# Fitting a nanobody to a DUF4864 protein

How can a binder cover exposed hydrophobic side chains while satisfying the charged and polar groups beside them? This site on a DUF4864 domain-containing protein from Rhodobacterales poses that problem across helices, strands and loops. Every structure and binding effect described here is predicted by computation rather than measured.

Target sequence: MKKILAAFLIIMLSTASVSSNETEYQKVIRSQIEAFSNDDMETAFEFASPSIKSIFGNYIRFGSMVRQGYPMVFRQKNLTFKETKSKNSVAFQNVLIEDLSGDLHLLRYRLILLKGSWKIAGVEFLRTEIMAI

Starting nanobody: QVQLQESGGGSVQAGGSLKLSCAASGRISSIFLMGWFRQAPGQDREFVATILRNGNALYADSVKGRFTISRDNAKNTGYLQMNSLKPEDTAVYYCAALVWDDDDDGDYPPYWGQGTQVTVSS

Folding the sequences together gives this model.
Amino acid sequence: MKKILAAFLIIMLSTASVSSNETEYQKVIRSQIEAFSNDDMETAFEFASPSIKSIFGNYIRFGSMVRQGYPMVFRQKNLTFKETKSKNSVAFQNVLIEDLSGDLHLLRYRLILLKGSWKIAGVEFLRTEIMAI
Amino acid sequence: QVQLQESGGGSVQAGGSLKLSCAASGRISSIFLMGWFRQAPGQDREFVATILRNGNALYADSVKGRFTISRDNAKNTGYLQMNSLKPEDTAVYYCAALVWDDDDDGDYPPYWGQGTQVTVSS
């Protein structure tokens, strides 16, 4: 006599309630930073614009540039999208990064839309008085 | 159009120093990145150094500690101070720039100078 106990396994469907309100170019920035955080320079390089790629030549040299100049994109306590603007095929996005030491870095990303894909065409630091926003 | 003109190349003995300059002219609204590259005969073009307009600099491992890149944004001029030169530093050195225009939605190719010869004899 086999008793079949139908244990009702309640599978909690964890919805990845992620920032679904992010713009396409904000998603590109987040994806590149995730690639850096995984030490995946090859994937991170693919988000760079053709002009950035041509200057650095390969993902190894590109990755060395980013590690030396922008170490905060590799490890963060927090990442916050701040002010943004876009016009036509160009976007600017301010990104506030809190590094593992608790220091705040305000970066401005320039992105360009090429054949339906947003590419990161440059990143620069903004001054500290802007970081009080 | 932006034009880049390198200067300061020449011949020097190993252990010597040279300072290269890259003067940008033409319609210059914003130069995001200035860089130096070099090419020896029969070799691929090699990255040397870059500097952003905010002063952040990056160097190839082969030149770290010997070369210093800088820029004067008011003069639209970049510099490469090359110390402790070695015969393997012999090459044509090219200046490059990426120009940004906040109102332009194109991806501009880098501008390149004509190059300046650096020769380091042993």

Numbering runs sequentially along each chain, not by an antibody scheme; CDR1 to CDR3 are the binder's variable loops. Each variant is built on the best design so far and compared with it. Changes carry forward only where stated.

## Leu98→Lys

Problem: Binder Leu98, in CDR3, rests against target Ile55. Would lysine here be worth keeping for predicted binding?

Solution: Not especially; predicted binding barely changes. Lysine hydrogen-bonds to target Ser51, perhaps offsetting the lost hydrophobic contact.

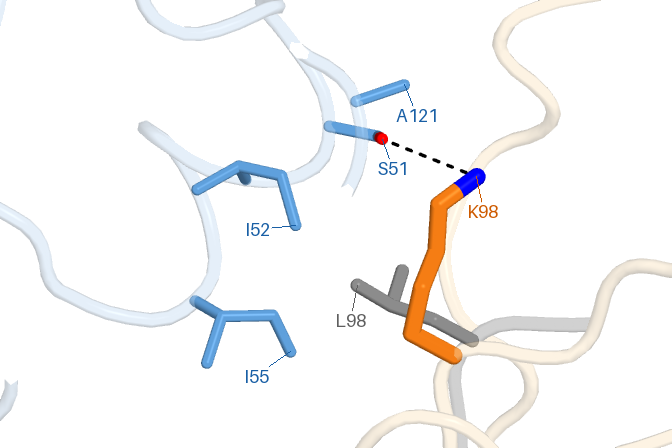
Leu98→Lys, with the old side chain gray, the new one orange, and target Ser51, Ile52, Ile55 and Ala121 blue. Throughout, dashed lines are the polar contacts of just the one model drawn; the text goes by what most predictions agree on, which may be fewer bonds.

## Leu33→Arg

Problem: Binder Leu33, in CDR1, contacts target Phe56. Does arginine enhance modelled binding?

Solution: No, modelled binding is greatly diminished. No reliable pose emerges, but a long, charged side chain probably suits this nonpolar spot poorly.

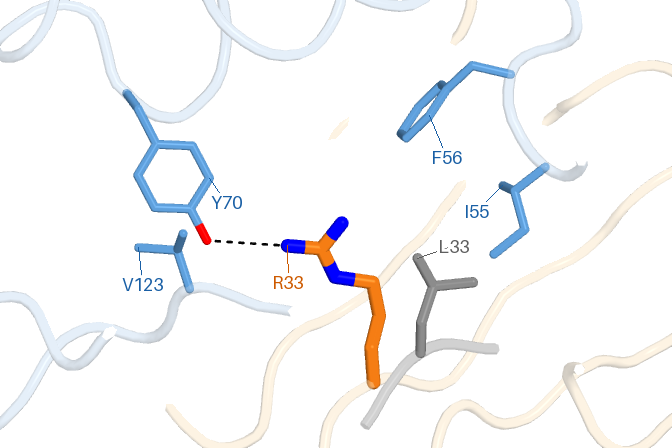
Leu33→Arg, with target Ile55, Phe56, Tyr70 and Val123.

## Leu58→Lys

Problem: Binder Leu58, in CDR2, lies against target Phe56 and Met65. Should lysine be expected to gain binding?

Solution: No, a large loss is predicted. The complex cannot be modelled with confidence; the cost of burying a charge against two hydrophobic residues is a plausible cause.

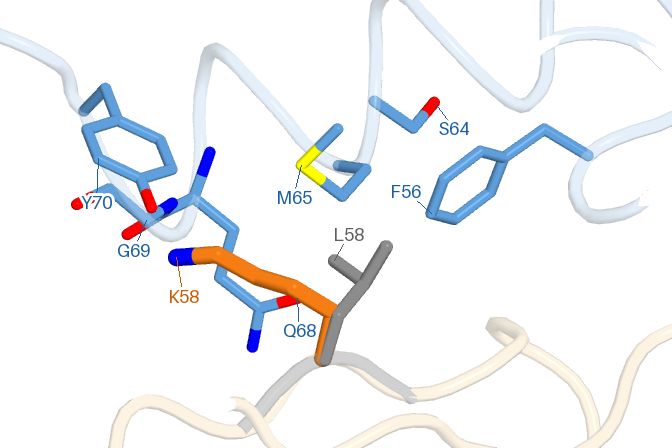
Leu58→Lys laid onto the earlier pose, with target Phe56, Ser64, Met65 and Tyr70.

## Asn54→Tyr

Problem: Binder Asn54, in CDR2, grazes target Glu124 and Phe125. True or false: tyrosine strengthens predicted binding.

Solution: False; predicted binding is essentially unchanged. The ring leans on Glu124, a contact that apparently adds little.

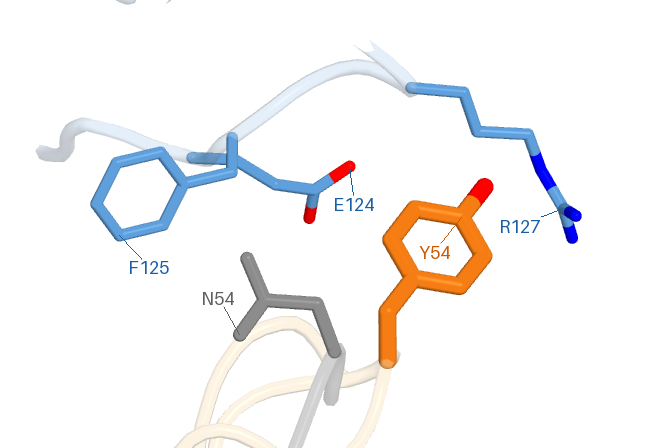
Asn54→Tyr, with target Glu124, Phe125 and Arg127.

## Thr50→Asn

Problem: Binder Thr50, in CDR2, meets target Phe56. How would the binder fare with asparagine here?

Solution: Likely on par with the best design so far. Asparagine only skims Phe56 and Met65, while binder Leu98 gains contact with target Ser51, possibly compensating.

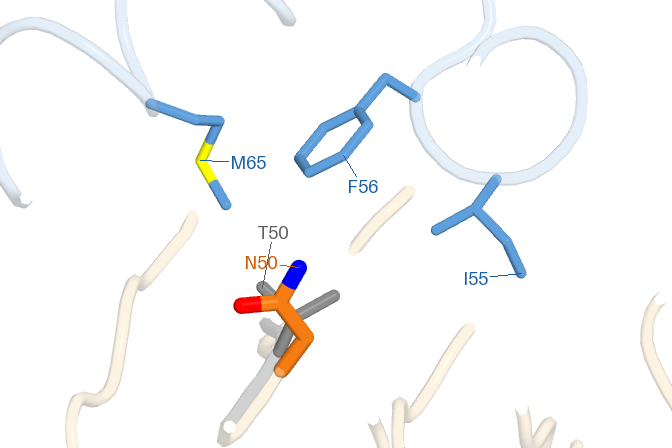
Thr50→Asn, with target Ile55, Phe56 and Met65.

## Pro110→Ser

Problem: Binder Pro110, in CDR3, sits against target Ile55. Categorise serine's predicted effect: affinity-enhancing, affinity-reducing or affinity-neutral.

Solution: Affinity-neutral, as computed. Serine keeps the Ile55 contact and hydrogen-bonds to target Ser54, while binder Leu98 reaches target Ser51 and Ile52. The new bond may merely replace one to water.

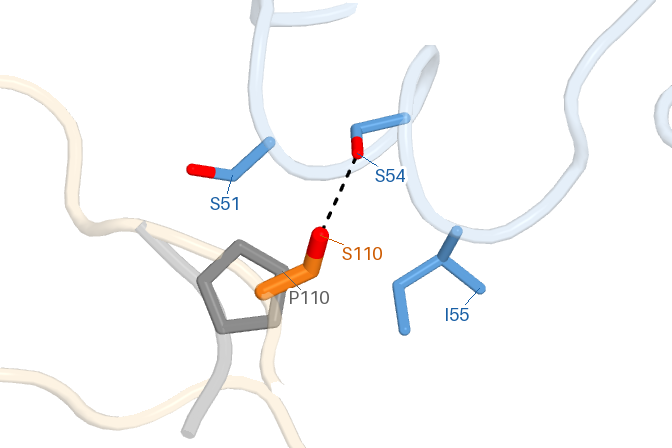
Pro110→Ser, with target Ser51, Ser54 and Ile55.

## Phe32→Trp

Problem: Binder Phe32, in CDR1, covers target strand residues Gly122, Val123 and Glu124. Would tryptophan be worth adopting?

Solution: Yes, predicted binding improves greatly, and the change carries forward. Tryptophan's only clear contact is Gly122, so the contacts do not explain the gain. A broader ring may better fill the space beside glycine, which has no side chain.

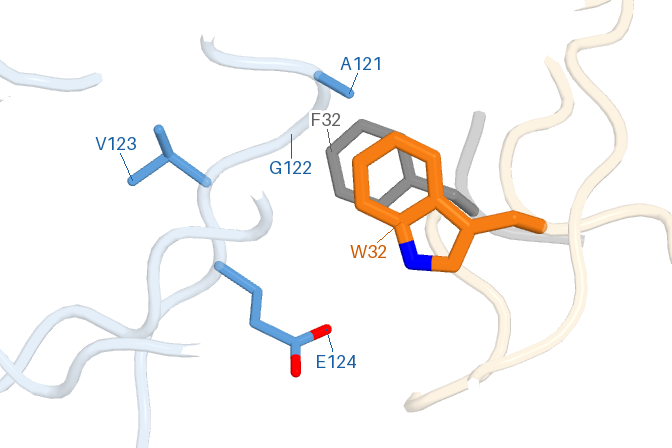
Phe32→Trp, with target Ala121, Gly122, Val123 and Glu124.

## Trp100→Leu

Problem: Binder Trp100, in CDR3, now touches target Phe92 and Arg110. Is modelled binding enhanced by leucine?

Solution: Yes, modelled binding is enhanced, and leucine is kept. It contacts target Arg110, Gly122 and Glu124. Binder Trp32 gains a hydrogen bond to target Tyr70, and binder Leu58 meets target Phe56 and Arg61, although binder Asp102, Asp104 and Asp105 lose contacts. The smaller side chain may let the other loops settle closer.

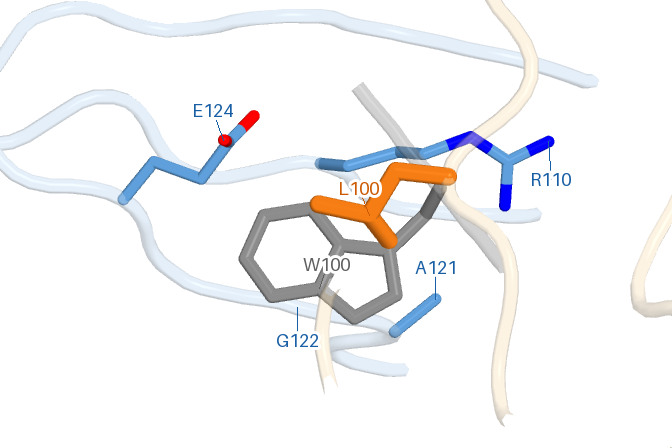
Trp100→Leu, the old binder laid onto the new pose, with target Arg110, Gly122 and Glu124.

## Ser30→Ala

Problem: Binder Ser30, in CDR1, brushes target Glu124. Should alanine count as a predicted gain in binding?

Solution: No, the predicted effect is neutral. Alanine makes no lasting contact, and binder Asp102 regains target Phe92. The hydroxyl seems dispensable.

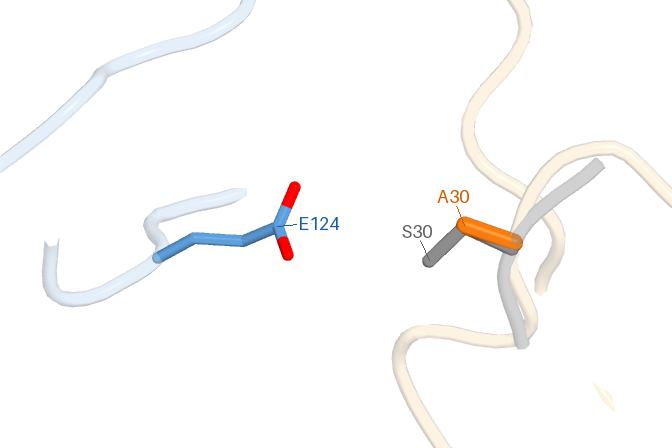
Ser30→Ala, with target Glu124.

## Pro109→Thr

Problem: Binder Pro109, in CDR3, lightly touches target Ser51. True or false: threonine strengthens computed binding.

Solution: False; computed binding gets much weaker. Threonine also grazes Ser51, but the binder shifts. Its Tyr108 reaches target Arg110, while its Trp32 loses the Tyr70 hydrogen bond and its Leu58 leaves Phe56 and Arg61. Proline's rigid ring probably holds CDR3 in shape.

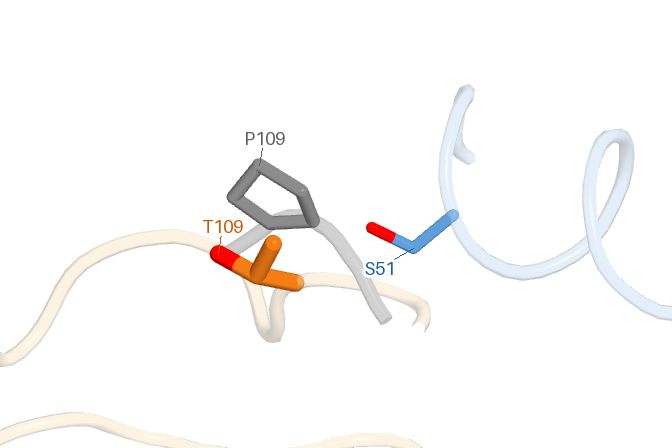
Pro109→Thr, with target Ser51.

## Asn54→His

Problem: Binder Asn54 now just skims target Phe125. Were the binder to carry histidine, how would it fare?

Solution: Likely better, and the change is kept. Histidine nestles against target Gly69, Tyr70 and Phe125 and hydrogen-bonds to the Gly69 backbone; binder Trp32 also gains target Val123. A compact polar ring seems to combine packing and bonding as tyrosine earlier does not.

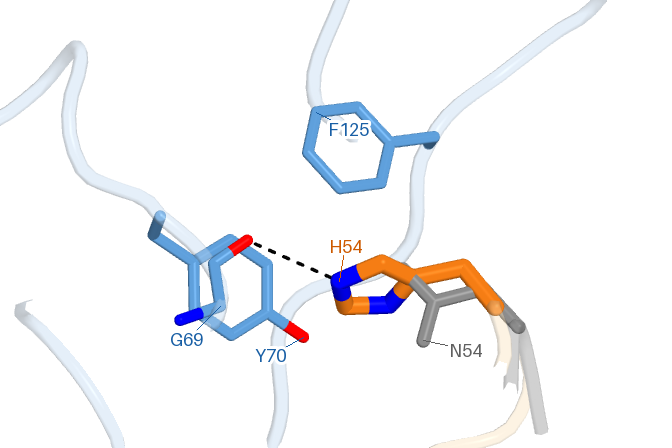
Asn54→His, with target Gly69, Tyr70 and Phe125.

## Leu52→Ser

Problem: Binder Leu52, in CDR2, presses on target Met65 and Tyr70. Is serine predicted to be affinity-enhancing, affinity-reducing or affinity-neutral?

Solution: Strongly affinity-reducing, by prediction. Serine only brushes target Glu124. Binder Trp32 loses target Tyr70 and binder Leu33 loses target Ile55, though framework Phe47 gains target Phe56. A small polar residue probably leaves this hydrophobic cluster unsupported.

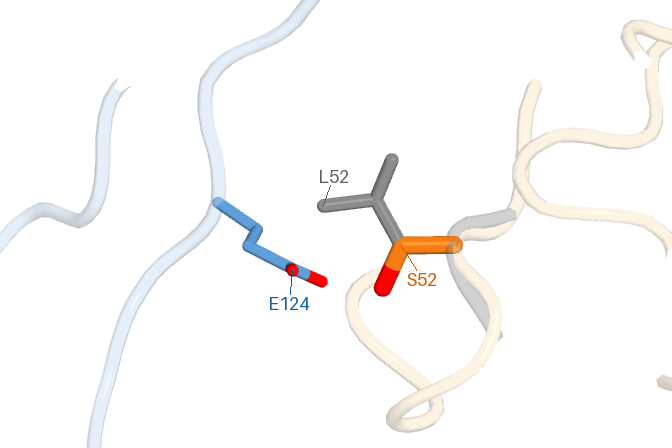
Leu52→Ser, the old binder laid onto the new pose, with target Glu124.

## His54→Phe

Problem: Binder His54 contacts target Gly69, Tyr70 and Phe125, bonding to the Gly69 backbone. Would phenylalanine be worth keeping?

Solution: No, predicted binding declines. Phenylalanine retains only Phe125 and cannot make the hydrogen bond, suggesting that an aromatic ring alone is insufficient.

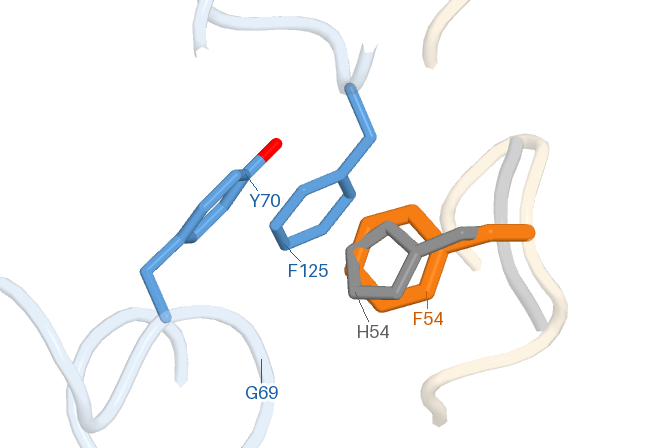
His54→Phe, with target Gly69, Tyr70 and Phe125.

## Ser30→Gly

Problem: Binder Ser30 now hydrogen-bonds to target Glu124. Does glycine enhance modelled binding?

Solution: No, modelled binding is essentially unaltered. Glycine has no persistent contact, so, as with alanine, the hydroxyl appears to contribute little.

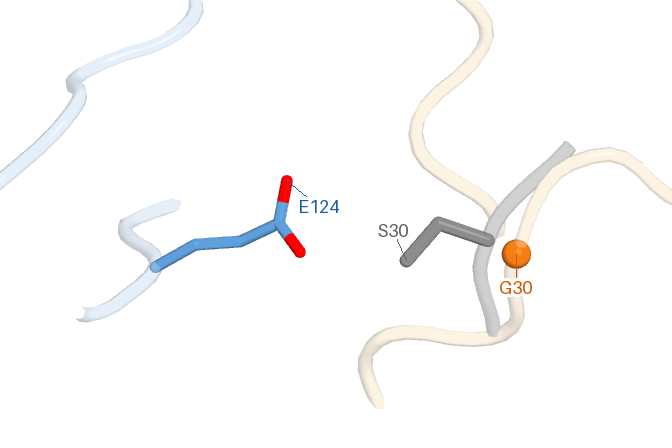
Ser30→Gly, with target Glu124.

## Pro109→Thr alongside His54

Problem: Binder Pro109 still grazes target Ser51. With binder His54 present, should threonine be expected to gain binding?

Solution: No, a large loss is again predicted, although the faint Ser51 contact persists. Binder Asp107 and Tyr108 gain hydrogen bonds to target Ser49 and Glu124, but binder Trp32, Leu58 and Leu100 lose target Val123, Phe56 and Glu124, respectively. New polar bonds apparently cannot repay the disturbed packing.

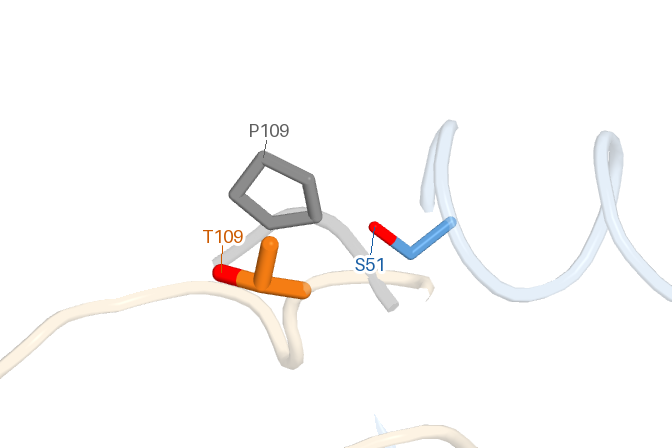
Pro109→Thr, with target Ser51.

## Trp32→Phe

Problem: Binder Trp32 now contacts target Ile52, Tyr70, Gly122 and Val123, hydrogen-bonding to Tyr70 and the Val123 backbone. True or false: restoring phenylalanine strengthens predicted binding.

Solution: False; predicted binding weakens. Phenylalanine touches only target Gly122 and Glu124. In CDR3, Asp101 replaces Gly106 in bonding to target Arg110, and Asp107 gains packing against target Ser51 and Leu114. Tryptophan's size and ring NH probably both matter.

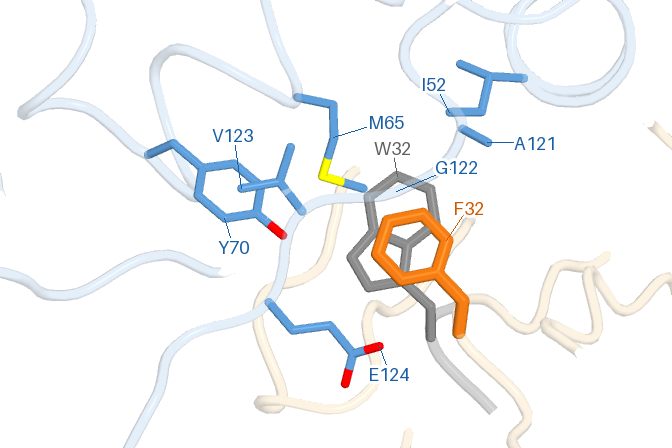
Trp32→Phe, with target Ile52, Tyr70, Gly122, Val123 and Glu124.

## Ala57→Thr

Problem: Binder Ala57, in CDR2, scarcely reaches target Gln68. How would a threonine variant fare?

Solution: Likely on par with the best design so far. Threonine stays equally peripheral, and binder Asn56 loses its hydrogen bond to the Gln68 backbone, apparently at little cost.

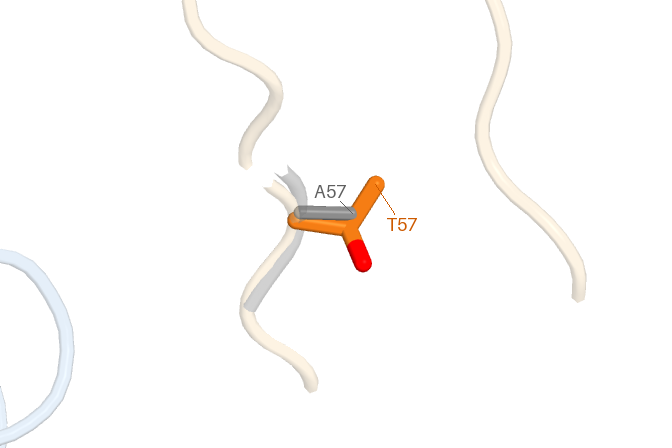
Ala57→Thr, with no target residue close enough to draw.

## Leu52→Val

Problem: Binder Leu52 lies against target Met65 and Tyr70. Categorise valine's predicted effect: affinity-enhancing, affinity-reducing or affinity-neutral.

Solution: Affinity-neutral in the model. Valine touches both only lightly; binder Trp32 loses its packing against Tyr70, and binder Gly106 its bond to target Arg110. Unlike serine, valine may retain enough nonpolar bulk to support the cluster.

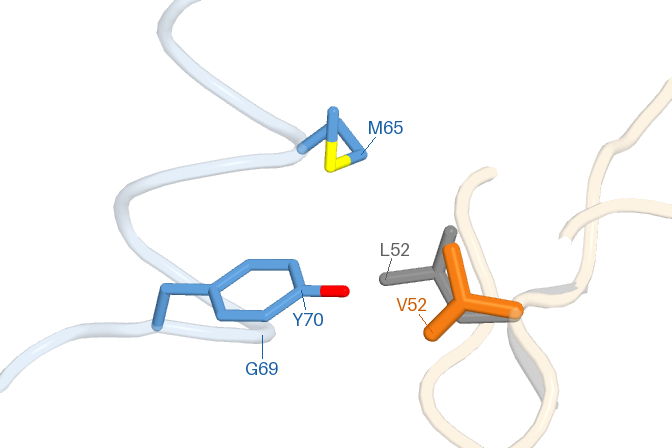
Leu52→Val, with target Met65, Gly69 and Tyr70.

## What this target wants

The best design overall carries Phe32→Trp, Trp100→Leu and Asn54→His. It is predicted to bind far better than the start, with a confidently modelled interface.

Final sequence: QVQLQESGGGSVQAGGSLKLSCAASGRISSIWLMGWFRQAPGQDREFVATILRHGNALYADSVKGRFTISRDNAKNTGYLQMNSLKPEDTAVYYCAALVLDDDDDGDYPPYWGQGTQVTVSS

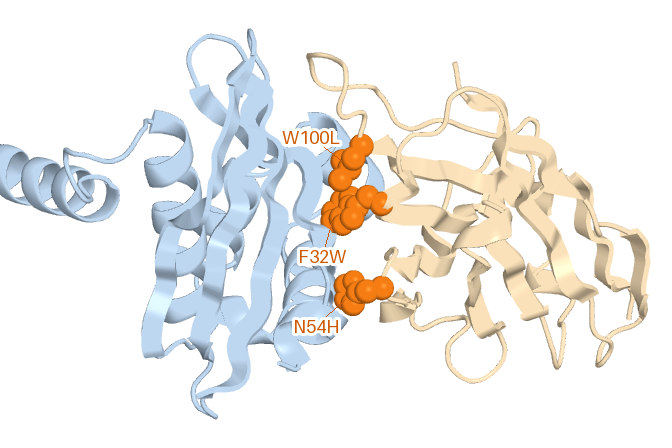
The final complex, with the target pale blue, the binder pale orange and the changed side chains as orange spheres.

The predictions favor a hydrophobic core containing rings that can hydrogen-bond: tryptophan at binder position 32, against target Tyr70, Gly122 and Val123, and histidine at 54, beside the target's Gly69 backbone. Binder positions 33, 52 and 58 suit nonpolar side chains covering target Ile55, Phe56, Met65 and Tyr70, with valine tolerated at 52. In CDR3, leucine is favored over tryptophan at 100, and proline over threonine at 109, probably for loop shape.

Binder Arg53 and Asp102 form modelled salt bridges with target Glu124 and Arg108, though no variant tests them. The changes tried at binder positions 30, 50, 57, 98 and 110 make little predicted difference, even when they add a hydrogen bond. The predictions argue against positive charge at 33 or 58, serine at 52, threonine at 109, and phenylalanine at 32 or 54.